# Substitutions in a minibinder against a Bacillales monooxygenase

The target is an antibiotic biosynthesis monooxygenase from Bacillales, possibly a single domain of the protein.

Target sequence: MFVKVYQYHIRPESEQELLHIQQKAGGIYRNYIEVQTTFLQNKEDKTLWTEISSFQSEEDYHKLLPLINKDPRIQDLYRRFEFLLISGIKEESYYKKDENQGGAKSD

Starting minibinder, 69 residues: MIFPDWFSKEDREIIRRLLEAIERGELTPEEAFEEFMRERKEGPLDPEGEEFLREFFREAYERALARRQ

Folding the sequences together gives this model.
């Protein structure tokens, strides 16, 4: 499992718009690929958000990118998302590890 | 949100800085686009990516004008 973590700051008055944009984008992404996304608002800083997206594999993530480029709905939603930001976006990639996988499988 | 794959991570940093300059009234959309193409390390951009970026900068400019009195 491949995981993307994004962290960014949103204008405080734009929380509803953010969630609307992300709901629409998530619905469109799931027409292309299986992805699960969690949105976390920092408890002490309401402008700070963490977005966690899980993919079955890194290959699946890379297959999604060209499809997104062809979808004008996603392009419009991304531009609207960018306008809500009051910071840059930090992005990190992870492989999900399971502590009990040490002897069960090869590959 | 997933960023379009026309742009590298380095491109995204340039774009964000230029969006901020547009919002502060320091650049027009055309100036920002020319500056992006000058700073970018990867040569010509796909025409669809160019169209996306021009629209992006234009929308930022229009929003900045709407905020100013």
């Amino acid at each position: 499992m491949f995981v993307k973590v994004y962290q960014y700051h949103i204008r405080p008055e734009s929380e509803q718009e953010l969630l609307h944009i992300q709901q629409k984008a998530g619905g469109i992404y799931r027409n292309y690929i299986e992805v699960q996304t969690t949105f976390l608002q920092n408890k002490e800083d309401k402008t700070l958000w963490t977005e966690i997206s899980s993919f079955q594999s890194e290959e699946d993530y890379h297959k999604l990118l060209p499809l997104i480029n062809k979808d004008p709905r996603i392009q419009d939603l991304y531009r609207r998302f960018e306008f809500l930001l009051i910071s840059g976006i930090k992005e990190e990639s992870y492989y999900k590890k399971d502590e009990n996988q040490g002897g069960a499988k090869s590959d | 949100m997933i960023f379009p794959d026309w742009f590298s991570k380095e491109d995204r940093e340039i774009i964000r800085r230029l969006l901020e300059a547009i919002e502060r009234g320091e650049l027009t959309p055309e100036e920002a686009f020319e500056e992006f193409m000058r700073e970018r390390k990867e040569g010509p951009l796909d025409p669809e990516g160019e169209e996306f970026l021009r629209e992006f900068f234009r929308e930022a400019y229009e929003r900045a004008l709407a905020r100013r009195q």

The site is largely helical. Binder helix 3 lies along the target helix bearing Gln75, Tyr78, Arg79, Glu82 and Phe83, while arginines on binder helix 1 reach the target's Glu82 and Glu91. The binder's N-terminal loop settles among target residues including Tyr29, Ile68, Asn69 and Tyr78.

All structures and binding changes here are computed predictions, not experimental observations. Each mutant is built on, and compared with, the current lead, meaning the best design so far.

## E59R

Here's the takeaway for E59R: predicted binding deteriorates. Binder Glu59, on helix 3, forms a salt bridge with target Arg79 and rests against Phe83, although it also sits near the target's acidic Asp76. The mutant has no reliable placement, but arginine probably turns the attraction to Arg79 into repulsion, outweighing any relief near Asp76.

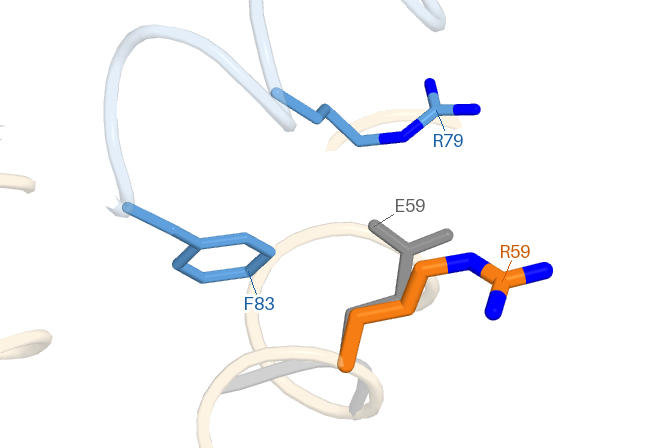
E59R overlaid on the earlier pose, with the old side chain gray, the new one orange, and target Arg79 and Phe83 blue. These views use one predicted model apiece and draw its polar contacts as dashes; only those that persist from model to model count as bonds in the text.

## W6H and R63M

The binder is modified through W6H and R63M, and its predicted affinity falls. In the current lead, loop residue Trp6 lies against target Asn69, and Arg63 on helix 3 against target Phe83. Either contact could suffer from a smaller side chain, but the mutant's position is uncertain and the effects cannot be separated.

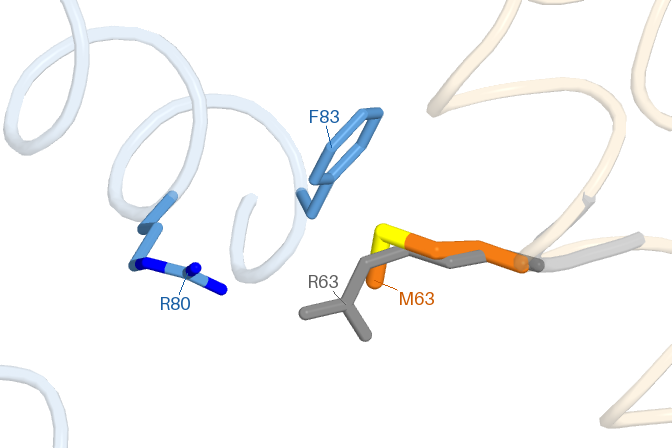
R63M overlaid on the earlier pose, beside target Arg80 and Phe83.

## W6Q and F56E

As a result of W6Q and F56E, computed affinity decreases. Binder Phe56 sits amid target Tyr78, Arg79, Glu82 and Phe83, so glutamate would replace aromatic packing with a charge next to another acid. That is a plausible cost, but no dependable complex emerges, and the binder also loses its Trp6 ring.

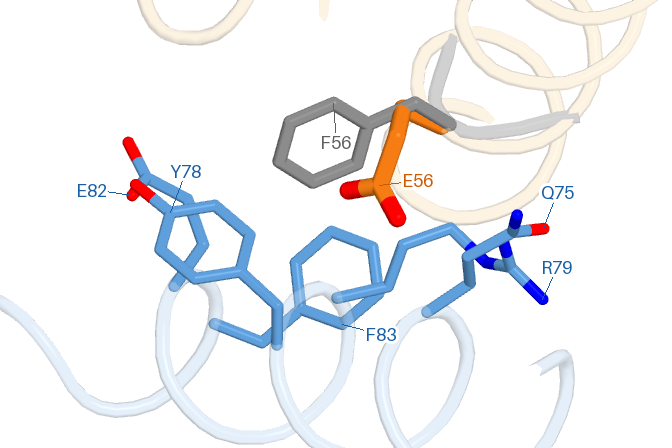
F56E overlaid on the earlier pose, among target Gln75, Tyr78, Arg79, Glu82 and Phe83.

## E55W

According to the prediction, E55W makes the binder worse at holding the target. Binder Glu55 lies against target Arg79. The new contacts are unresolved, but a flexible acid presumably suits that positive neighbour better than a bulky indole does.

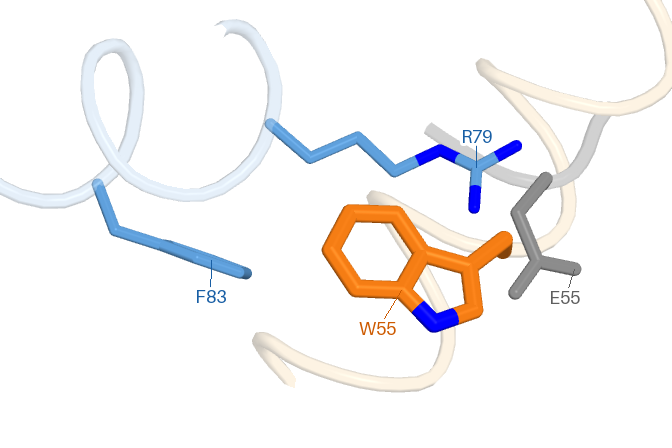
E55W with target Arg79 and Phe83.

## R63H

Predicted affinity for the target after R63H: reduced. Binder Arg63 can lay its long side chain against target Phe83, and histidine may be too short to do the same. Without a trustworthy pose, that remains an inference.

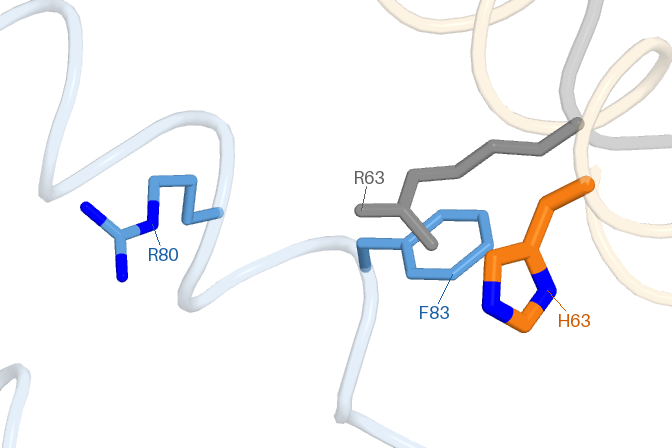
R63H with target Arg80 and Phe83.

## R12E

The R12E mutant is expected to keep roughly the affinity of the current lead. Binder Arg12, on helix 1, gives up its salt bridge to target Glu91, and the glutamate only grazes target Ile89. Elsewhere, binder Met1 gains a backbone hydrogen bond to target Gln22, and binder Phe52 loses touch with target Gln75. The salt bridge seems dispensable, but the starting design remains the current lead.

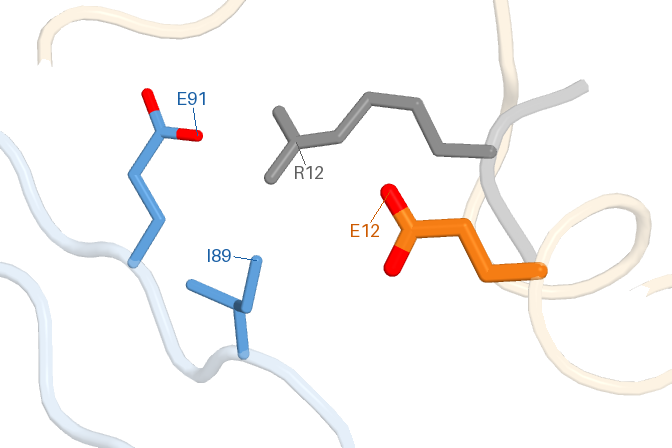
R12E with target Ile89 and Glu91.

## P4F and W6H

The takeaway for P4F with W6H is that modelled binding deteriorates. Binder Pro4 normally meets target Tyr78, and binder Trp6 meets target Asn69. Removing proline may loosen the loop, though the mutant cannot be placed reliably. Every mutant lacking Trp6 so far fares worse, but each carries another substitution.

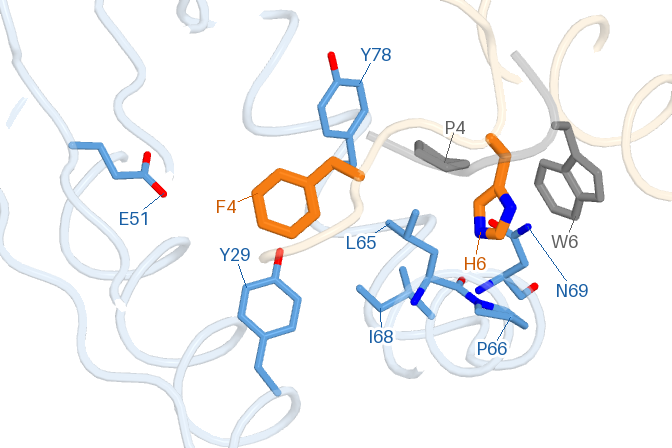
P4F and W6H overlaid on the earlier pose, with target residues including Asn69 and Tyr78.

## E20Y

With E20Y, the binder's predicted affinity rises. Neither glutamate nor tyrosine at this helix 1 position keeps a steady contact with the target. Binder Arg16, a turn away, does gain a hydrogen bond to the backbone of target Ser87, so the benefit may be indirect. This mutant becomes the current lead.

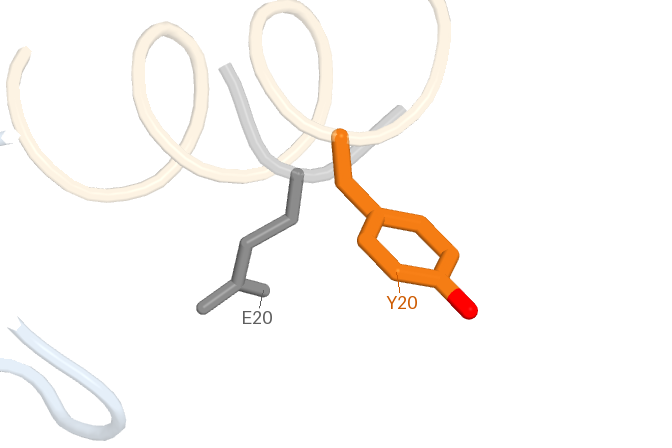
E20Y, with no target residue close enough to be drawn.

## R16N

As a result of R16N, predicted affinity decreases sharply. Binder Arg16 pairs with target Glu82 and donates that hydrogen bond to the Ser87 backbone. No convincing pose emerges for the mutant, but asparagine lacks the charge for the former and probably the reach for the latter.

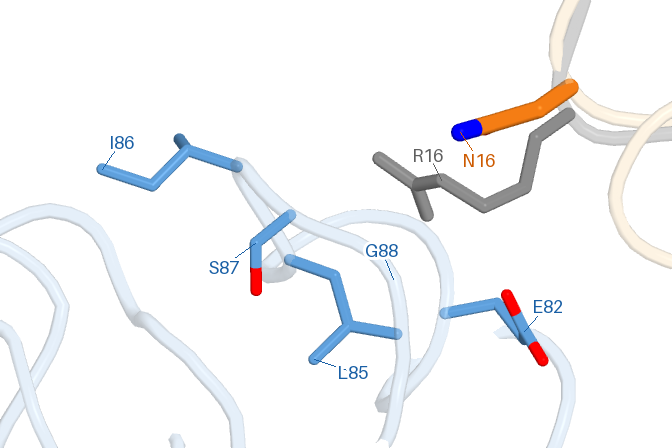
R16N with target Glu82 and Leu85 through Gly88.

## I2P and D5P

According to the prediction, I2P and D5P make the binder far worse at holding the target. Binder Ile2 nestles against target Tyr29, Leu64 and Ile68, with a backbone hydrogen bond to Tyr29, while binder Asp5 hydrogen-bonds to target Asn69. The prolines merely brush target Tyr78 and Asn69, respectively, and binder Trp6 loses its packing against Asn69. Proline restricts the backbone and has no amide hydrogen, so the pair probably distorts the loop.

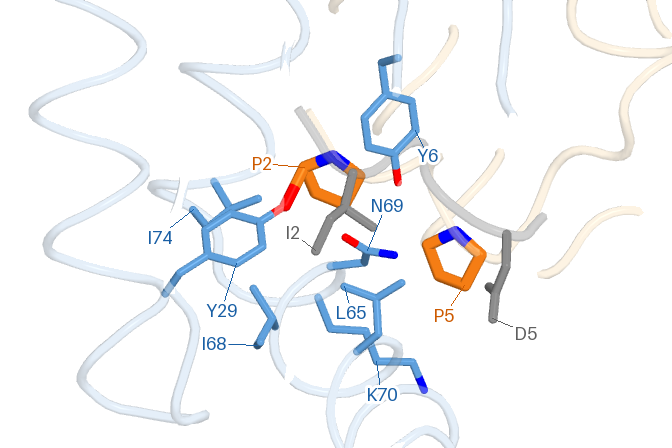
I2P and D5P with target residues including Tyr29, Ile68 and Asn69.

## F52Q

Computed affinity after F52Q: greatly reduced. Binder Phe52, on helix 3, presses against target Gln75 and Arg79. Both are polar, but their methylene groups offer a surface for a ring. Glutamine probably covers that surface poorly, although the mutant's geometry is uncertain.

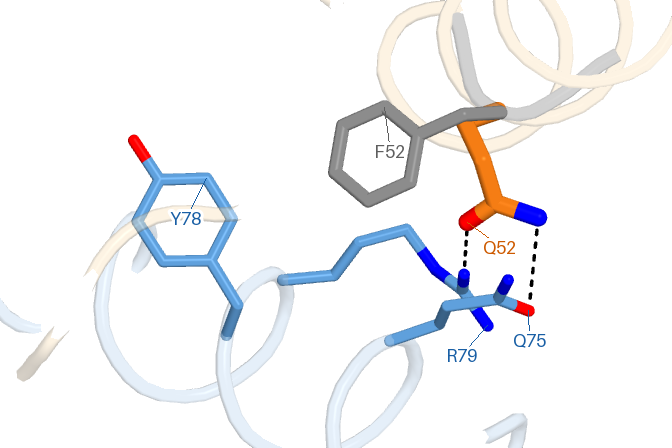
F52Q with target Gln75, Tyr78 and Arg79.

## F3L and D5E

The mutant carrying F3L and D5E is predicted to gain affinity. Where binder Phe3 touches only target Tyr78, leucine also reaches the target's Tyr6, Ile89 and Glu91. At binder position 5, a hydrogen bond to target Asn69 gives way to packing against Leu65. The binder's Ile2, Glu48 and Phe52 also pick up target Phe55, Lys70 and Tyr78, respectively. The loop seems to seat better, though neither substitution can be credited alone. Both join E20Y in the current lead.

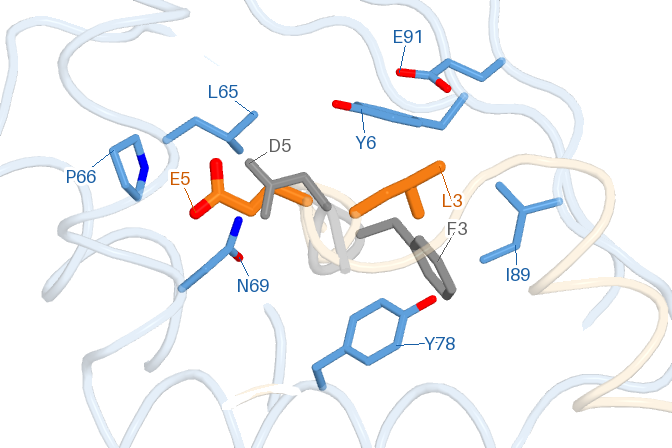
F3L and D5E with target residues including Tyr6, Leu65, Asn69, Tyr78 and Ile89.

## R12P

Here's the takeaway for R12P: predicted binding deteriorates badly. Binder Arg12 can no longer pair with target Glu91, but R12E removes that salt bridge at little apparent cost. Disruption of helix 1 by proline is therefore the likelier cause, though there is no reliable pose to confirm it.

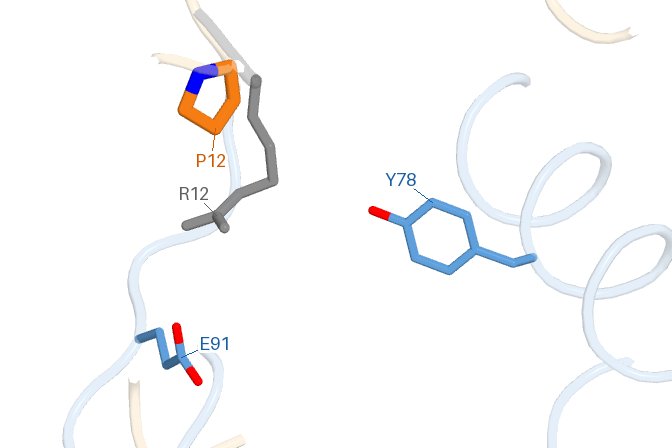
R12P overlaid on the earlier pose, with target Tyr78 and Glu91.

## F52N

The binder is modified through F52N, and its modelled affinity falls steeply. The ring's packing against target Gln75, Tyr78 and Arg79 is replaced by a hydrogen bond to Arg79. The binder's loop gains hydrogen bonds to target Gln22 and Asn69, but binder Leu3, Arg12 and Glu48 let go of target Tyr78, Glu91 and Lys70, respectively. Together with F52Q, this suggests that an amide cannot stand in for the ring.

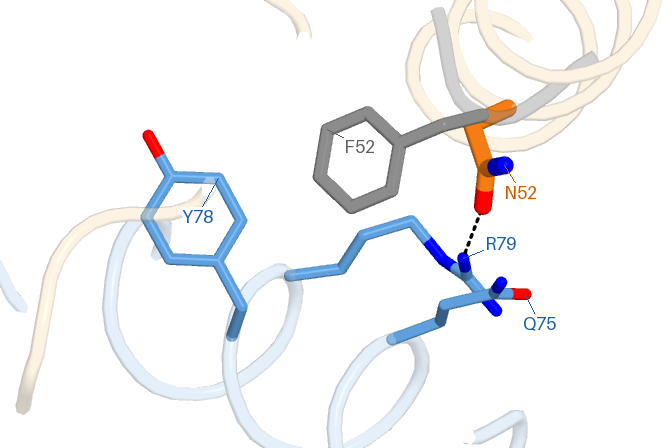
F52N with target Gln75, Tyr78 and Arg79.

## I2F and R63I

As a result of I2F and R63I, expected affinity decreases greatly. Binder Ile2 fits among target Tyr29, Phe55 and Ile68, where phenylalanine may be too large. Isoleucine at binder position 63 may fall short of target Phe83. The complex is poorly defined, and either substitution could be responsible.

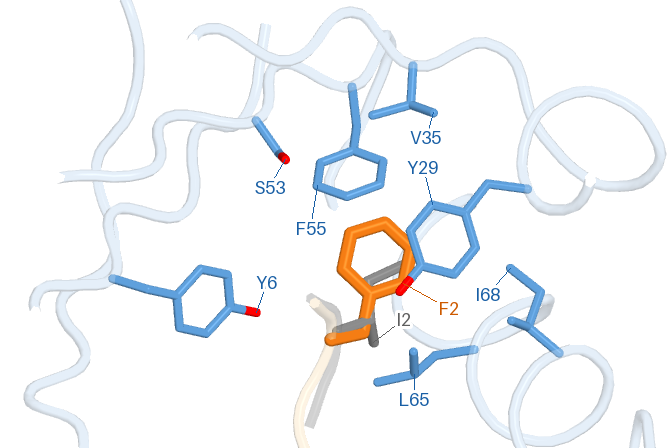
I2F with target residues including Tyr29, Phe55 and Ile68.

## L3P

According to the prediction, L3P makes the binder better at holding the target. Proline keeps the contacts with target Tyr6 and Tyr78 but drops those with Ile89 and Glu91, and binder Ile2 leaves target Phe55. The contacts alone do not explain the gain; proline next to binder Pro4 may help hold the loop in its bound shape. This mutant becomes the current lead.

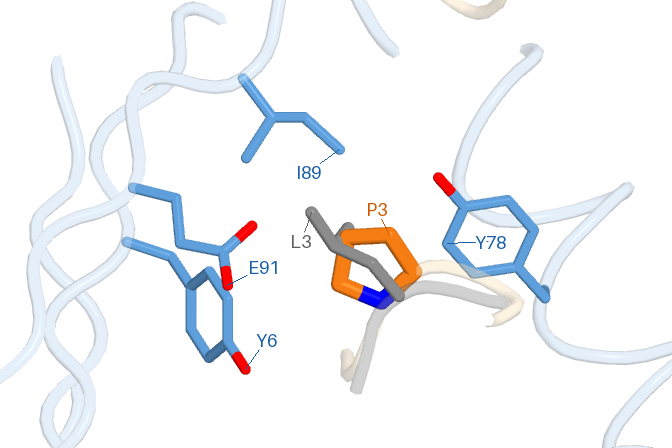
L3P with target Tyr6, Tyr78, Ile89 and Glu91.

## F3P, D5E and E20Y together

The best design overall differs from the start by F3P, D5E and E20Y. It is predicted to bind far better, and its interface is modelled with confidence.

Final sequence: MIPPEWFSKEDREIIRRLLYAIERGELTPEEAFEEFMRERKEGPLDPEGEEFLREFFREAYERALARRQ

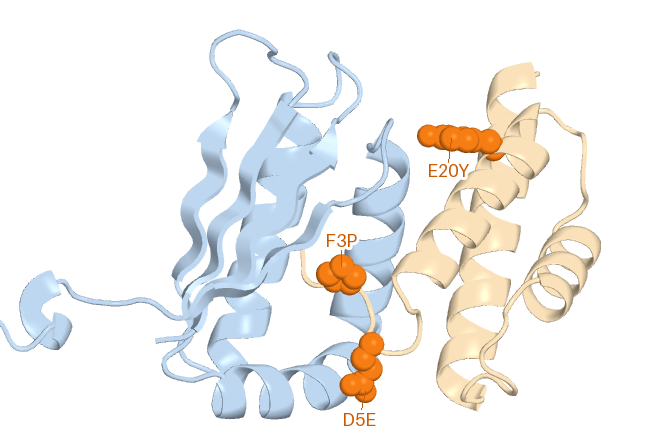
The final complex, with the target pale blue, the binder pale orange, and side chains that differ from the start as orange spheres.

## What this target wants from a binder

In the binder's N-terminal loop, the predictions favor hydrophobic side chains on a backbone that is probably fairly rigid. Met1 lies among target Ala25, Ile74, Leu77, Tyr78 and Phe81, Ile2 meets target Tyr29 and Ile68, and prolines at positions 3 and 4 cover target Tyr78. Binder Glu5 and Trp6 engage target Asn69, though their individual contributions are untested.

On binder helix 3, they favor aromatic rings at 52 and probably 56, acids at 55 and 59 beside target Arg79, and arginine at 63 against target Phe83. On helix 1, they favor arginine at 16, reaching target Glu82 and the nearby backbone, and tyrosine at 20 despite its lack of steady contact. The charge at binder position 12 appears to matter little.

The predictions disfavor amides at binder positions 16 and 52, tryptophan at 55, arginine at 59 and histidine at 63. Proline depends on its location: it is favored at 3, but disfavored at 12 within helix 1 and as a pair at 2 and 5.